# Side-chain swaps in a minibinder against bacterial dihydrofolate reductase

The target is a bacterial dihydrofolate reductase, the enzyme that reduces dihydrofolate to tetrahydrofolate. The site spans a helix, the neighbouring strands near the C-terminus, and several surrounding loops.

Target sequence: MNRKFDIVVAHDSNNGIGYANQLAWHLPEDMAFFKQLTMGKHYDHKPNIVIMGRKTYESIPQAFRPLKNRINIVLTQSKFNVSDNDTIIATSIDNALFQANTLIQSGDANQIFCIGGKTVYEAMISNQYCRYLYVTVLNNEYQCDAFFPEYNQIFERINCSEKQTSTSGITYQFQLWQSKQFKTN

The binder has 65 residues, and its second helix lies across the middle of the site.

Starting binder sequence: MFFTIEDPEQKKIFEKAYKKAEKKAKKEGITFEMIIFAKAFAEFLRTLKRKGLKLDESLKNSLKQ

A model of the two together, with the target as the first chain:
């Protein structure tokens, strides 16, 4: 039984992740990274799972939700009717992980990614099954009203790209962090 | 690759950028595929700008999916 999940996040120099339920920046390099990572390799033709809060799901334009070729699990305790059949509702983190791991055990899915937002990140980052953080750090400060929790004490950085500058002047870097808790063999 | 580059010229540009990024990562001991992809896509966008090419519309839409 391999209960594990990873987190995917882009945050600014002050851990900001958004403003008014939207990203505070436009970074095509991160959009491509997100899509490639969360869709993964389909050598066995099994989709990955993305877990997100209701507000994050609703922030995706309707034409583009659920996120294509990924099993979407939406966390909500309130009544929430989705307009399509490919979205799974979960009432708690434990429920979401249980449903996700059931799909993996039955051979219907591969990896689990938590994709936010603020409340979901806060609840999942200290979970014992959190393995990796895939972090895109924007090296500037943007106007944000939602923030990613501090992670330096419970994760260690194990890989990073060089710093790069987008054509629009945004300086950013991709980083991989591993949970200190998860490293037990 | 899980997103579509329908323009043949841009597809070739990305494939060349990926091969370059892959070789460079190997020399630096970087084996994590997502870092390699990230380097490749950044180089791809820089190359498009140098050539005066705009990101293909189908690729823009693919990034949103």
């Amino acid at each position: 039984m391999n209960r594990k999940f990873d987190i995917v996040v882009a945050h600014d120099s002050n851990n900001g992740i958004g403003y008014a339920n939207q990203l505070a920046w436009h970074l095509p390099e991160d959009m491509a990274f997100f899509k490639q990572l969360t869709m993964g390799k389909h050598y066995d033709h099994k989709p990955n799972i993305v877990i997100m809060g209701r507000k994050t799901y609703e922030s995706i334009p309707q034409a583009f939700r659920p996120l294509k070729n990924r099993i979407n699990i939406v966390l909500t305790q309130s009544k929430f009717n989705v307009s399509d059949n490919d979205t799974i509702i979960a009432t708690s983190i434990d429920n979401a992980l249980f449903q996700a791991n059931t799909l993996i055990q039955s051979g219907d899915a591969n990896q689990i990614f938590c994709i936010g937002g603020k409340t979901v990140y806060e609840a999942m980052i200290s979970n014992q099954y959190c393995r990796y953080l895939y972090v895109t750090v924007l090296n500037n400060e943007y106007q944000c009203d939602a923030f990613f929790p501090e992670y330096n004490q419970i994760f260690e950085r194990i890989n990073c790209s060089e710093k790069q500058t987008s054509t629009s002047g945004i300086t950013y870097q991709f980083q991989l962090w591993q949970s200190k808790q998860f490293k037990t063999n | 690759m899980f997103f579509t580059i329908e323009d043949p010229e841009q597809k070739k540009i990305f494939e060349k950028a990926y091969k370059k990024a892959e070789k460079k990562a190997k020399k630096e001991g970087i084996t994590f595929e997502m870092i390699i992809f990230a380097k490749a896509f950044a180089e791809f966008l820089r190359t498009l700008k140098r050539k005066g090419l705009k990101l293909d519309e189908s690729l823009k839409n693919s990034l949103k999916q």

All structures and binding effects described here are computational estimates that await testing at the bench. Each candidate is made from, and compared with, the current lead, meaning the best design so far. Swaps always refer to binder positions.

## The chain ends and central helix

The first candidate combines F2R, F32D, M34G and Q65L. In the starting binder, Phe2 lies along the target's Met39–His42 stretch, Phe32 touches target Tyr134 and Leu176, Met34 meets target Phe33, Gln36 and Leu37, and Gln65 reaches target Phe64, Lys68 and Arg70. The combination is expected to be a weaker binder and is dropped. No reliable bound arrangement emerges, plausibly because several hydrophobic side chains disappear together and glycine loosens helix 2.

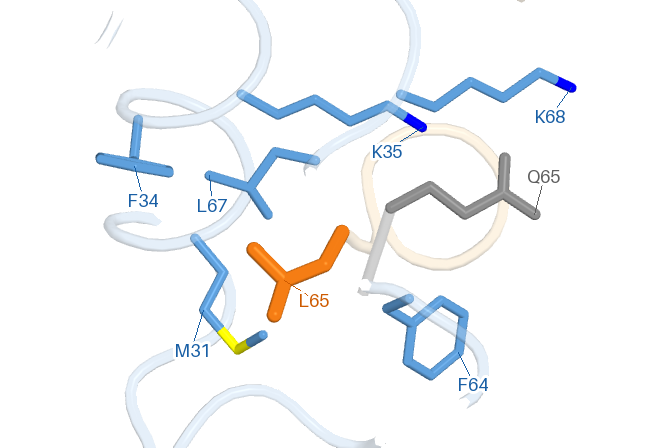
Q65L beside target Phe64, Leu67 and Lys68, with the old side chain gray, the new one orange and target residues blue, as in all close-ups. The close-ups each come from a single predicted structure, whose polar contacts are dashed; the description keeps to bonds found in a majority of the models.

L45K replaces a helix 2 leucine that rests against target Glu29. The swap is predicted to be deleterious, so the leucine stays. Although lysine could in principle pair with the glutamate, the complex cannot be modelled with confidence, which leaves the cause uncertain.

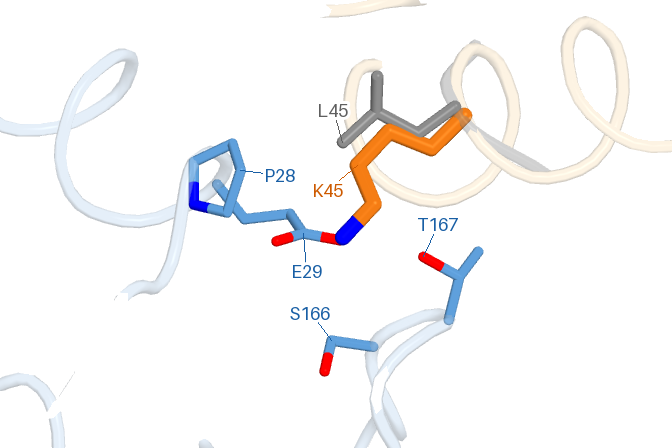
L45K laid onto the earlier design's pose, near target Pro28, Glu29 and Thr167.

M34I alters the methionine facing target Phe33, Gln36 and Leu37, while K64M alters a helix 3 lysine lying against target Phe64. This candidate comes out ahead in the prediction and becomes the current lead. Both new residues keep those partners, and binder Ile34 takes over the contact with target Tyr134 from binder Phe32. Better hydrophobic fit at either site could be responsible.

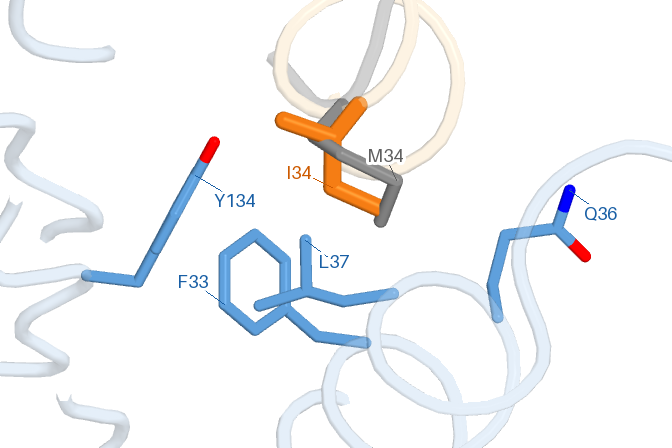
M34I among target Phe33, Gln36, Leu37 and Tyr134.

F2S and F3Y put hydroxyl groups in the binder's N-terminal loop, where Phe2 covers target Gln36 and Met39–His42, and Phe3 touches target Ala32 and Lys35. The pair is predicted to be neutral and is not retained. Serine hydrogen-bonds to target Gln36, and tyrosine to the backbone of target Ala32. These bonds may only repay the cost of taking polar groups out of water.

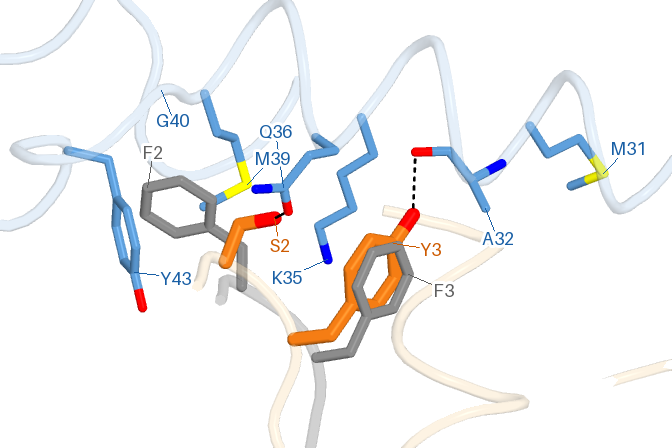
F2S and F3Y with target Ala32, Lys35, Gln36, Met39 and Tyr43.

F2H changes the same Phe2, and F32L changes a binder ring now resting on target Ile158 and Leu176. The result is expected to be a stronger binder, and both swaps are carried forward. Binder His2 hydrogen-bonds to the backbone of target Gly40 and, through its own backbone, to target Gln36, while touching target Met39 and Tyr43. Binder Leu32 meets target Asn159. A ring that also forms hydrogen bonds may suit this target loop, though neither swap is isolated.

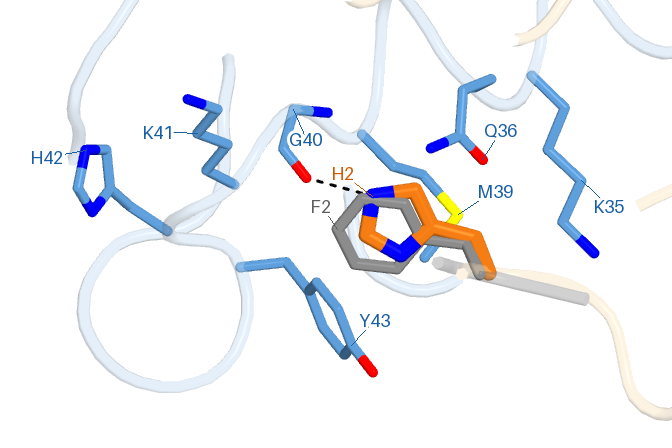
F2H alongside target Gln36, Met39, Gly40 and Tyr43.

## Helix 2 between the target's helix and strands

L32I reshapes the leucine next to target Asn159, and A38V enlarges an alanine facing target Phe174. The candidate falls far behind in the prediction and is discarded. Isoleucine keeps the same partner, while valine reaches target Phe33 as well as Phe174. Despite that added contact, a branched side chain may crowd this spot or destabilize helix 2.

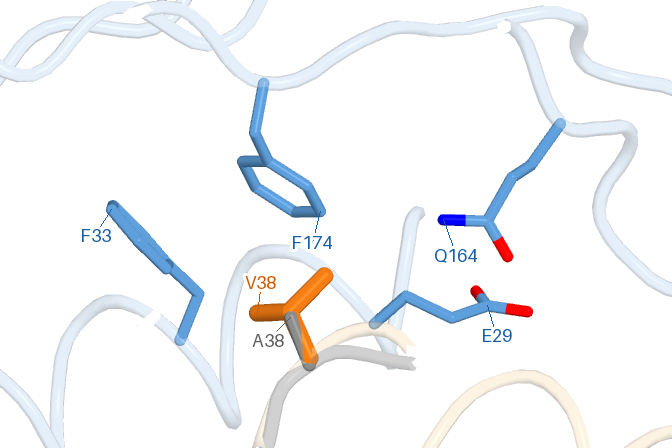
A38V with target Glu29, Phe33, Gln164 and Phe174.

F37V removes an aromatic ring that lies over target Ala32 and Gln36. This lone swap is predicted to be strongly deleterious, and the current lead stands. Valine reaches Gln36 but loses Ala32. New contacts elsewhere, including binder Phe41 with target Pro28, do not compensate, suggesting that broad coverage of the target helix matters here.

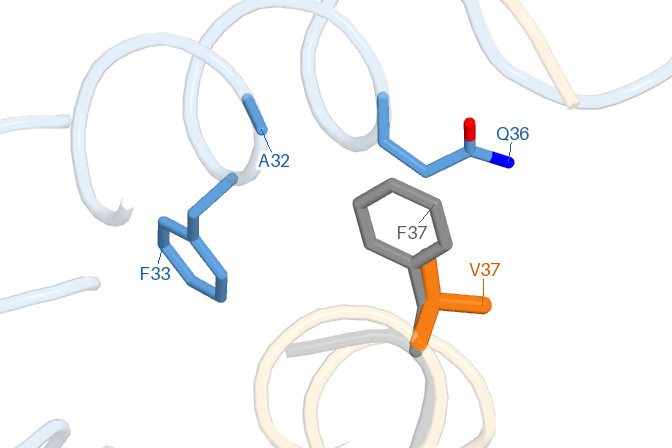
F37V opposite target Ala32, Phe33 and Gln36.

I35K and A42L alter lightly engaged positions: binder Ile35 grazes target Phe174, and binder Ala42 only just reaches target Glu29, Gln164 and Tyr172. A much weaker binder is expected, and neither swap is kept. With no dependable model of the complex, a charge near an aromatic surface and excess bulk at position 42 both remain possible causes.

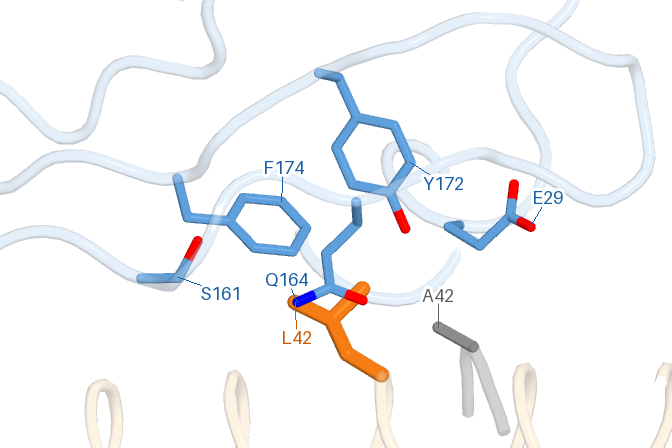
A42L near target Glu29, Gln164, Tyr172 and Phe174.

E28K reverses the charge of a helix 1 glutamate close to target Glu162, and K39M replaces a lysine that skims target Glu162 and Gln164. Together they are predicted to be beneficial and enter the current lead. Binder Lys28 forms a salt bridge with target Glu162, whereas binder Met39 only brushes target Gln164. Binder Leu32 also gains target Leu176, and binder Ile35 gains target Asn159 and Cys160. Relief of charge repulsion or closer seating against the strands could each contribute.

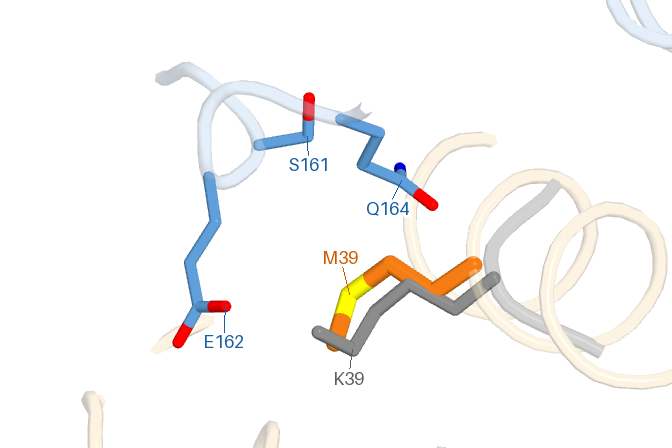
K39M beside target Ser161, Glu162 and Gln164.

I35F places a ring where isoleucine now contacts target Asn159, Cys160 and Ser161. The prediction puts this candidate ahead, and it becomes the current lead. Phenylalanine keeps those neighbours and adds target Phe33, Phe174 and Gln175, although binder Phe41 loses target Glu29. The ring probably fills space between the target's helix and strands that isoleucine leaves open.

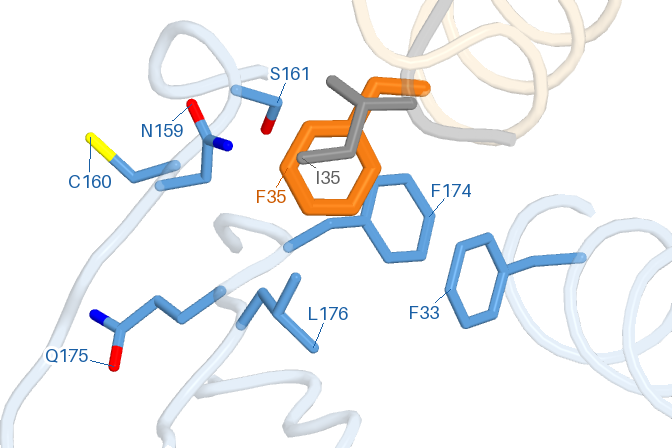
I35F among target Phe33, Asn159, Cys160, Ser161, Phe174 and Gln175.

## The interface rim and the face of helix 2

K28E restores glutamate in place of the lysine paired with target Glu162, and E33D shortens a residue with no persistent target contact. The candidate comes out about level in the prediction and is not adopted. Like charges are neighbours again, but binder Lys24 now leans against target Glu162 and may compensate. The salt bridge from position 28 therefore appears dispensable in this setting.

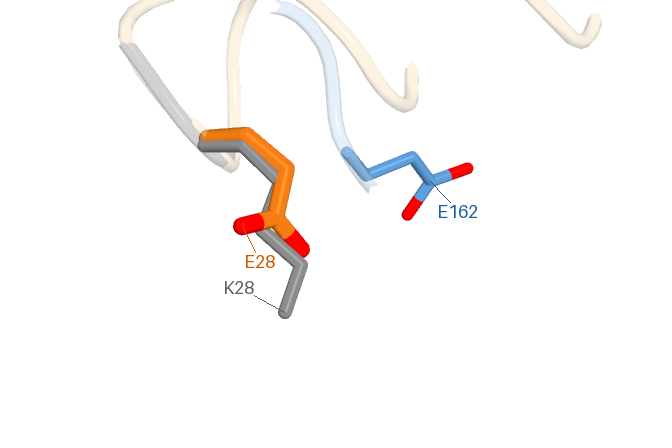
K28E next to target Glu162.

H2P replaces the histidine hydrogen-bonded to target Gln36 and Gly40, while A38L enlarges the alanine against target Phe174. This pair is expected to give a far weaker binder and is rejected. Proline loses both hydrogen bonds, and leucine adds contact with target Phe33, as valine did. The lost bonds, crowding at position 38, or both may account for the decline.

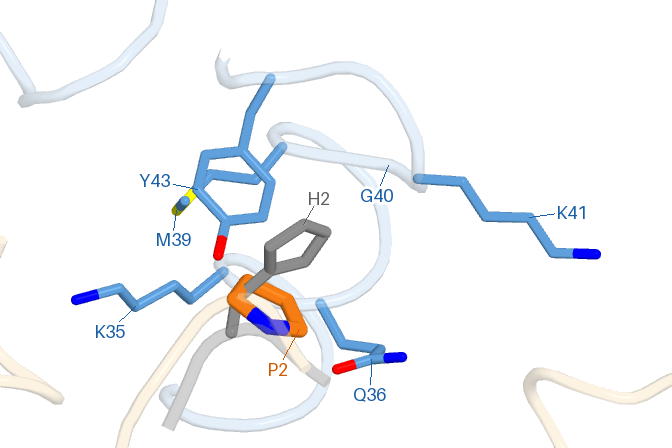
H2P with target Gln36, Met39, Gly40 and Tyr43.

K28H changes the lysine bridging to target Glu162, and L45R changes the leucine on target Glu29. The predicted effect is strongly deleterious, so neither is retained. Histidine hydrogen-bonds to target Glu162, and arginine gains a salt bridge with target Glu29 and a hydrogen bond to target Thr167. However, binder Arg46 loses its bond to target Gln164. Taken with L45K, this suggests that position 45 suits leucine better than a long cation, even beside an acidic residue.

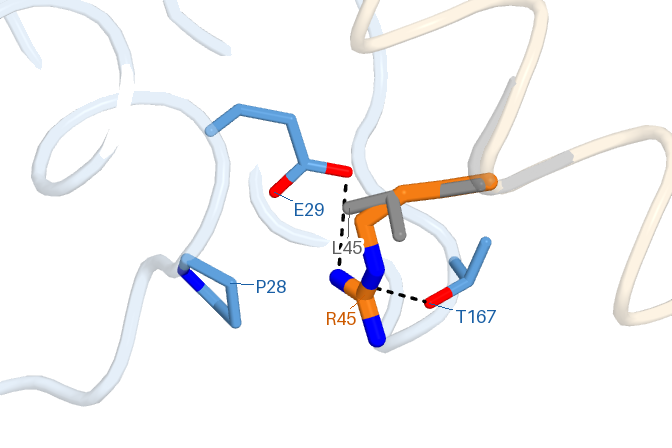
L45R near target Pro28, Glu29 and Thr167.

F37P replaces the ring over target Ala32 and Gln36, and Q65A trims the terminal residue touching target Phe64, Lys68 and Arg70. In the prediction this candidate trails far behind, leaving the current lead unchanged. Alanine makes backbone hydrogen bonds to target Lys68 and Arg70 but leaves Phe64. Proline, like valine before it, loses target Ala32, and it probably distorts helix 2 as well.

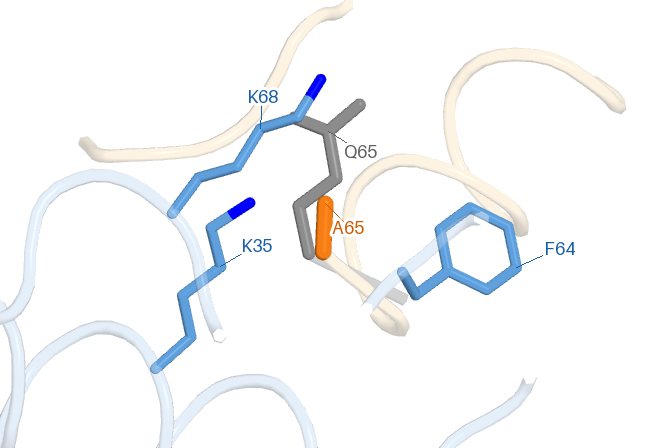
Q65A beside target Lys35, Phe64 and Lys68.

A42M lengthens the alanine in marginal contact with target Glu29, Gln164 and Tyr172. On its own, the swap is expected to make a much weaker binder, and alanine stays. Methionine presses against target Gln164, which loses its hydrogen bond from binder Arg46. Together with the candidate containing A42L, this suggests that the sparse contacts of alanine do not mean there is room to spare.

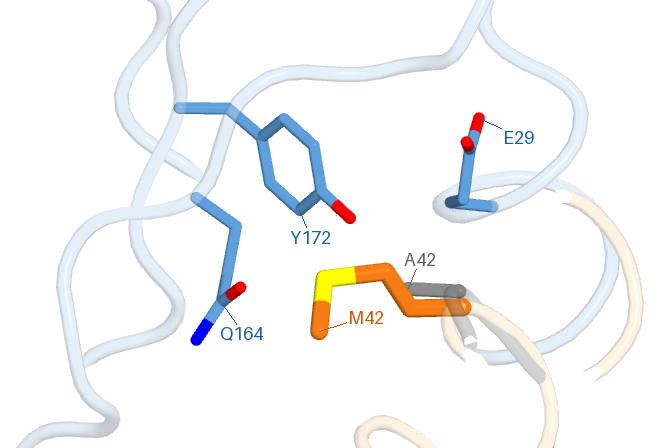
A42M facing target Glu29, Gln164 and Tyr172.

## The N-terminal loop and flanking helices

The next candidate carries M1L, F3M, K24Y and F35L. Binder Met1 grazes target Gln36, binder Phe3 touches target Ala32 and Lys35, binder Lys24 pairs with target Glu162, and binder Phe35 sits between target Phe33 and the strands. The set is predicted to be deleterious and is dropped. Binder Leu1 and Met3 make only glancing contact, and Leu35 keeps only target Asn159. Tyrosine hydrogen-bonds to target Glu162, but the salt bridges from positions 24 and 28 vanish. Given the I35F result, losing that ring is a likely contributor.

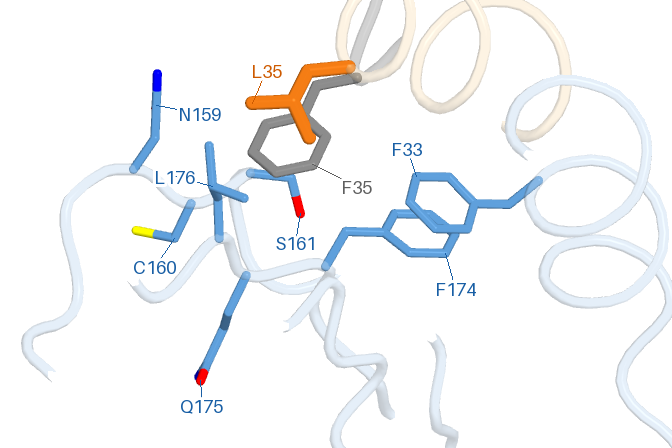
F35L among target Phe33, Asn159, Ser161 and Phe174.

F3L, E6D, T47E and N61K all lie at the periphery. Binder Phe3 contacts target Ala32 and Lys35, binder Asn61 brushes target Phe64, and binder Glu6 and Thr47 have no stable target partner. A stronger binder is expected, and all four swaps are kept. Lysine lies against target Phe64, leucine only skims the former partners of Phe3, and binder Phe41 gains target Pro28 and Glu29. The new acidic residues remain unengaged. A subtle reseating may help, but the contacts single out no swap.

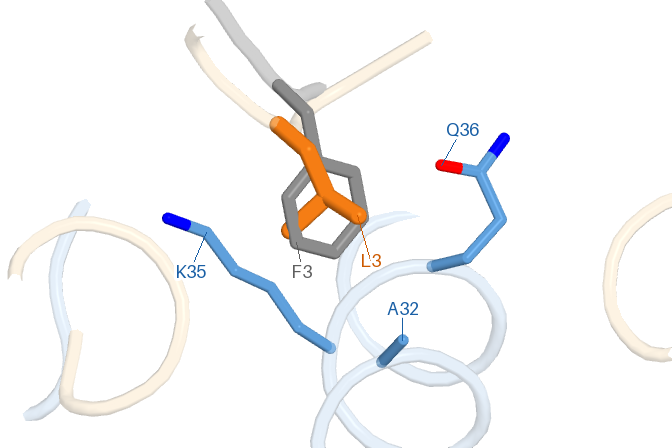
F3L beside target Ala32, Lys35 and Gln36.

L63M and M64P alter helix 3, where binder Leu63 meets target Met31 and Ala32, and binder Met64 meets target Pro61 and Phe64. The pair comes out behind in the prediction and is not kept. The new methionine preserves its partners, but proline loses target Pro61, and binder Gln65 no longer rests on target Phe64 and Lys68. Proline may disturb the last helical turn and displace the terminus.

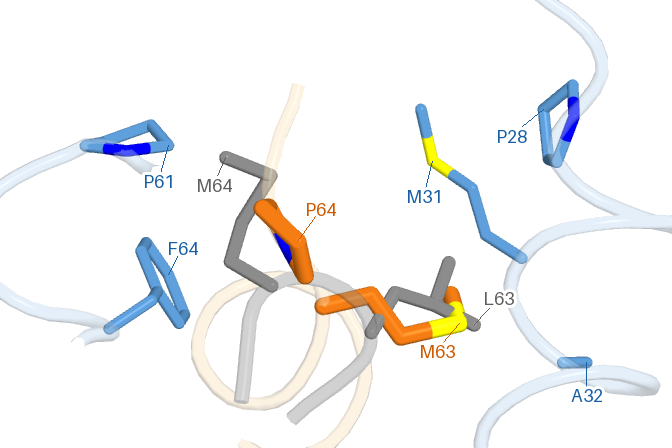
L63M and M64P with target Met31, Ala32, Pro61 and Phe64.

## The interface as a whole

The best design carries F2H, F3L, E6D, E28K, F32L, M34I, I35F, K39M, T47E, N61K and K64M, and is expected to be a much stronger binder than the starting design.

Final binder sequence: MHLTIDDPEQKKIFEKAYKKAEKKAKKKGITLEIFIFAMAFAEFLRELKRKGLKLDESLKKSLMQ

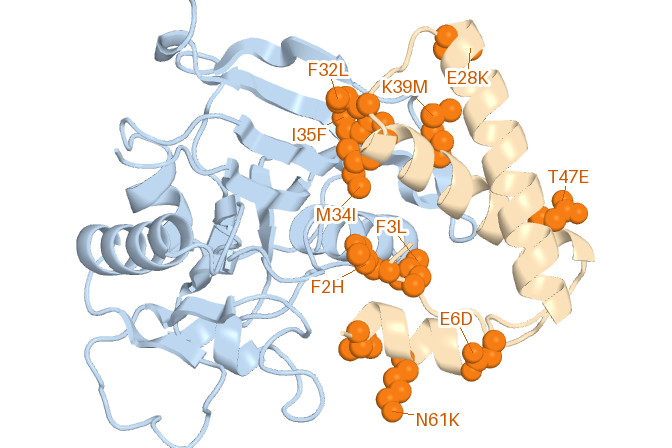
The final complex, with the target pale blue, the binder pale orange and side chains that differ from the start as orange spheres.

The predictions favor a hydrophobic face on binder helix 2. Single swaps support phenylalanine at position 35, reaching target Phe33 and Phe174, and at position 37, covering target Ala32 and Gln36. Binder Ile34, Phe41 and Leu45 extend this face. Alanine is preferred at position 42, apparently leaving binder Arg46 free to bond with target Gln164, and probably at position 38, where larger residues appear only alongside other swaps.

At the edges, where the evidence comes from combined swaps, the predictions favor histidine at position 2 near the backbone of target Gly40, a lysine at position 24 or 28 near target Glu162, and an intact helix 3 presenting long side chains to target Phe64. They disfavor bulk at positions 38 and 42, loss of the central aromatic rings, positive charge at position 45, and proline in the contacting segments, even when such changes add contacts or a salt bridge.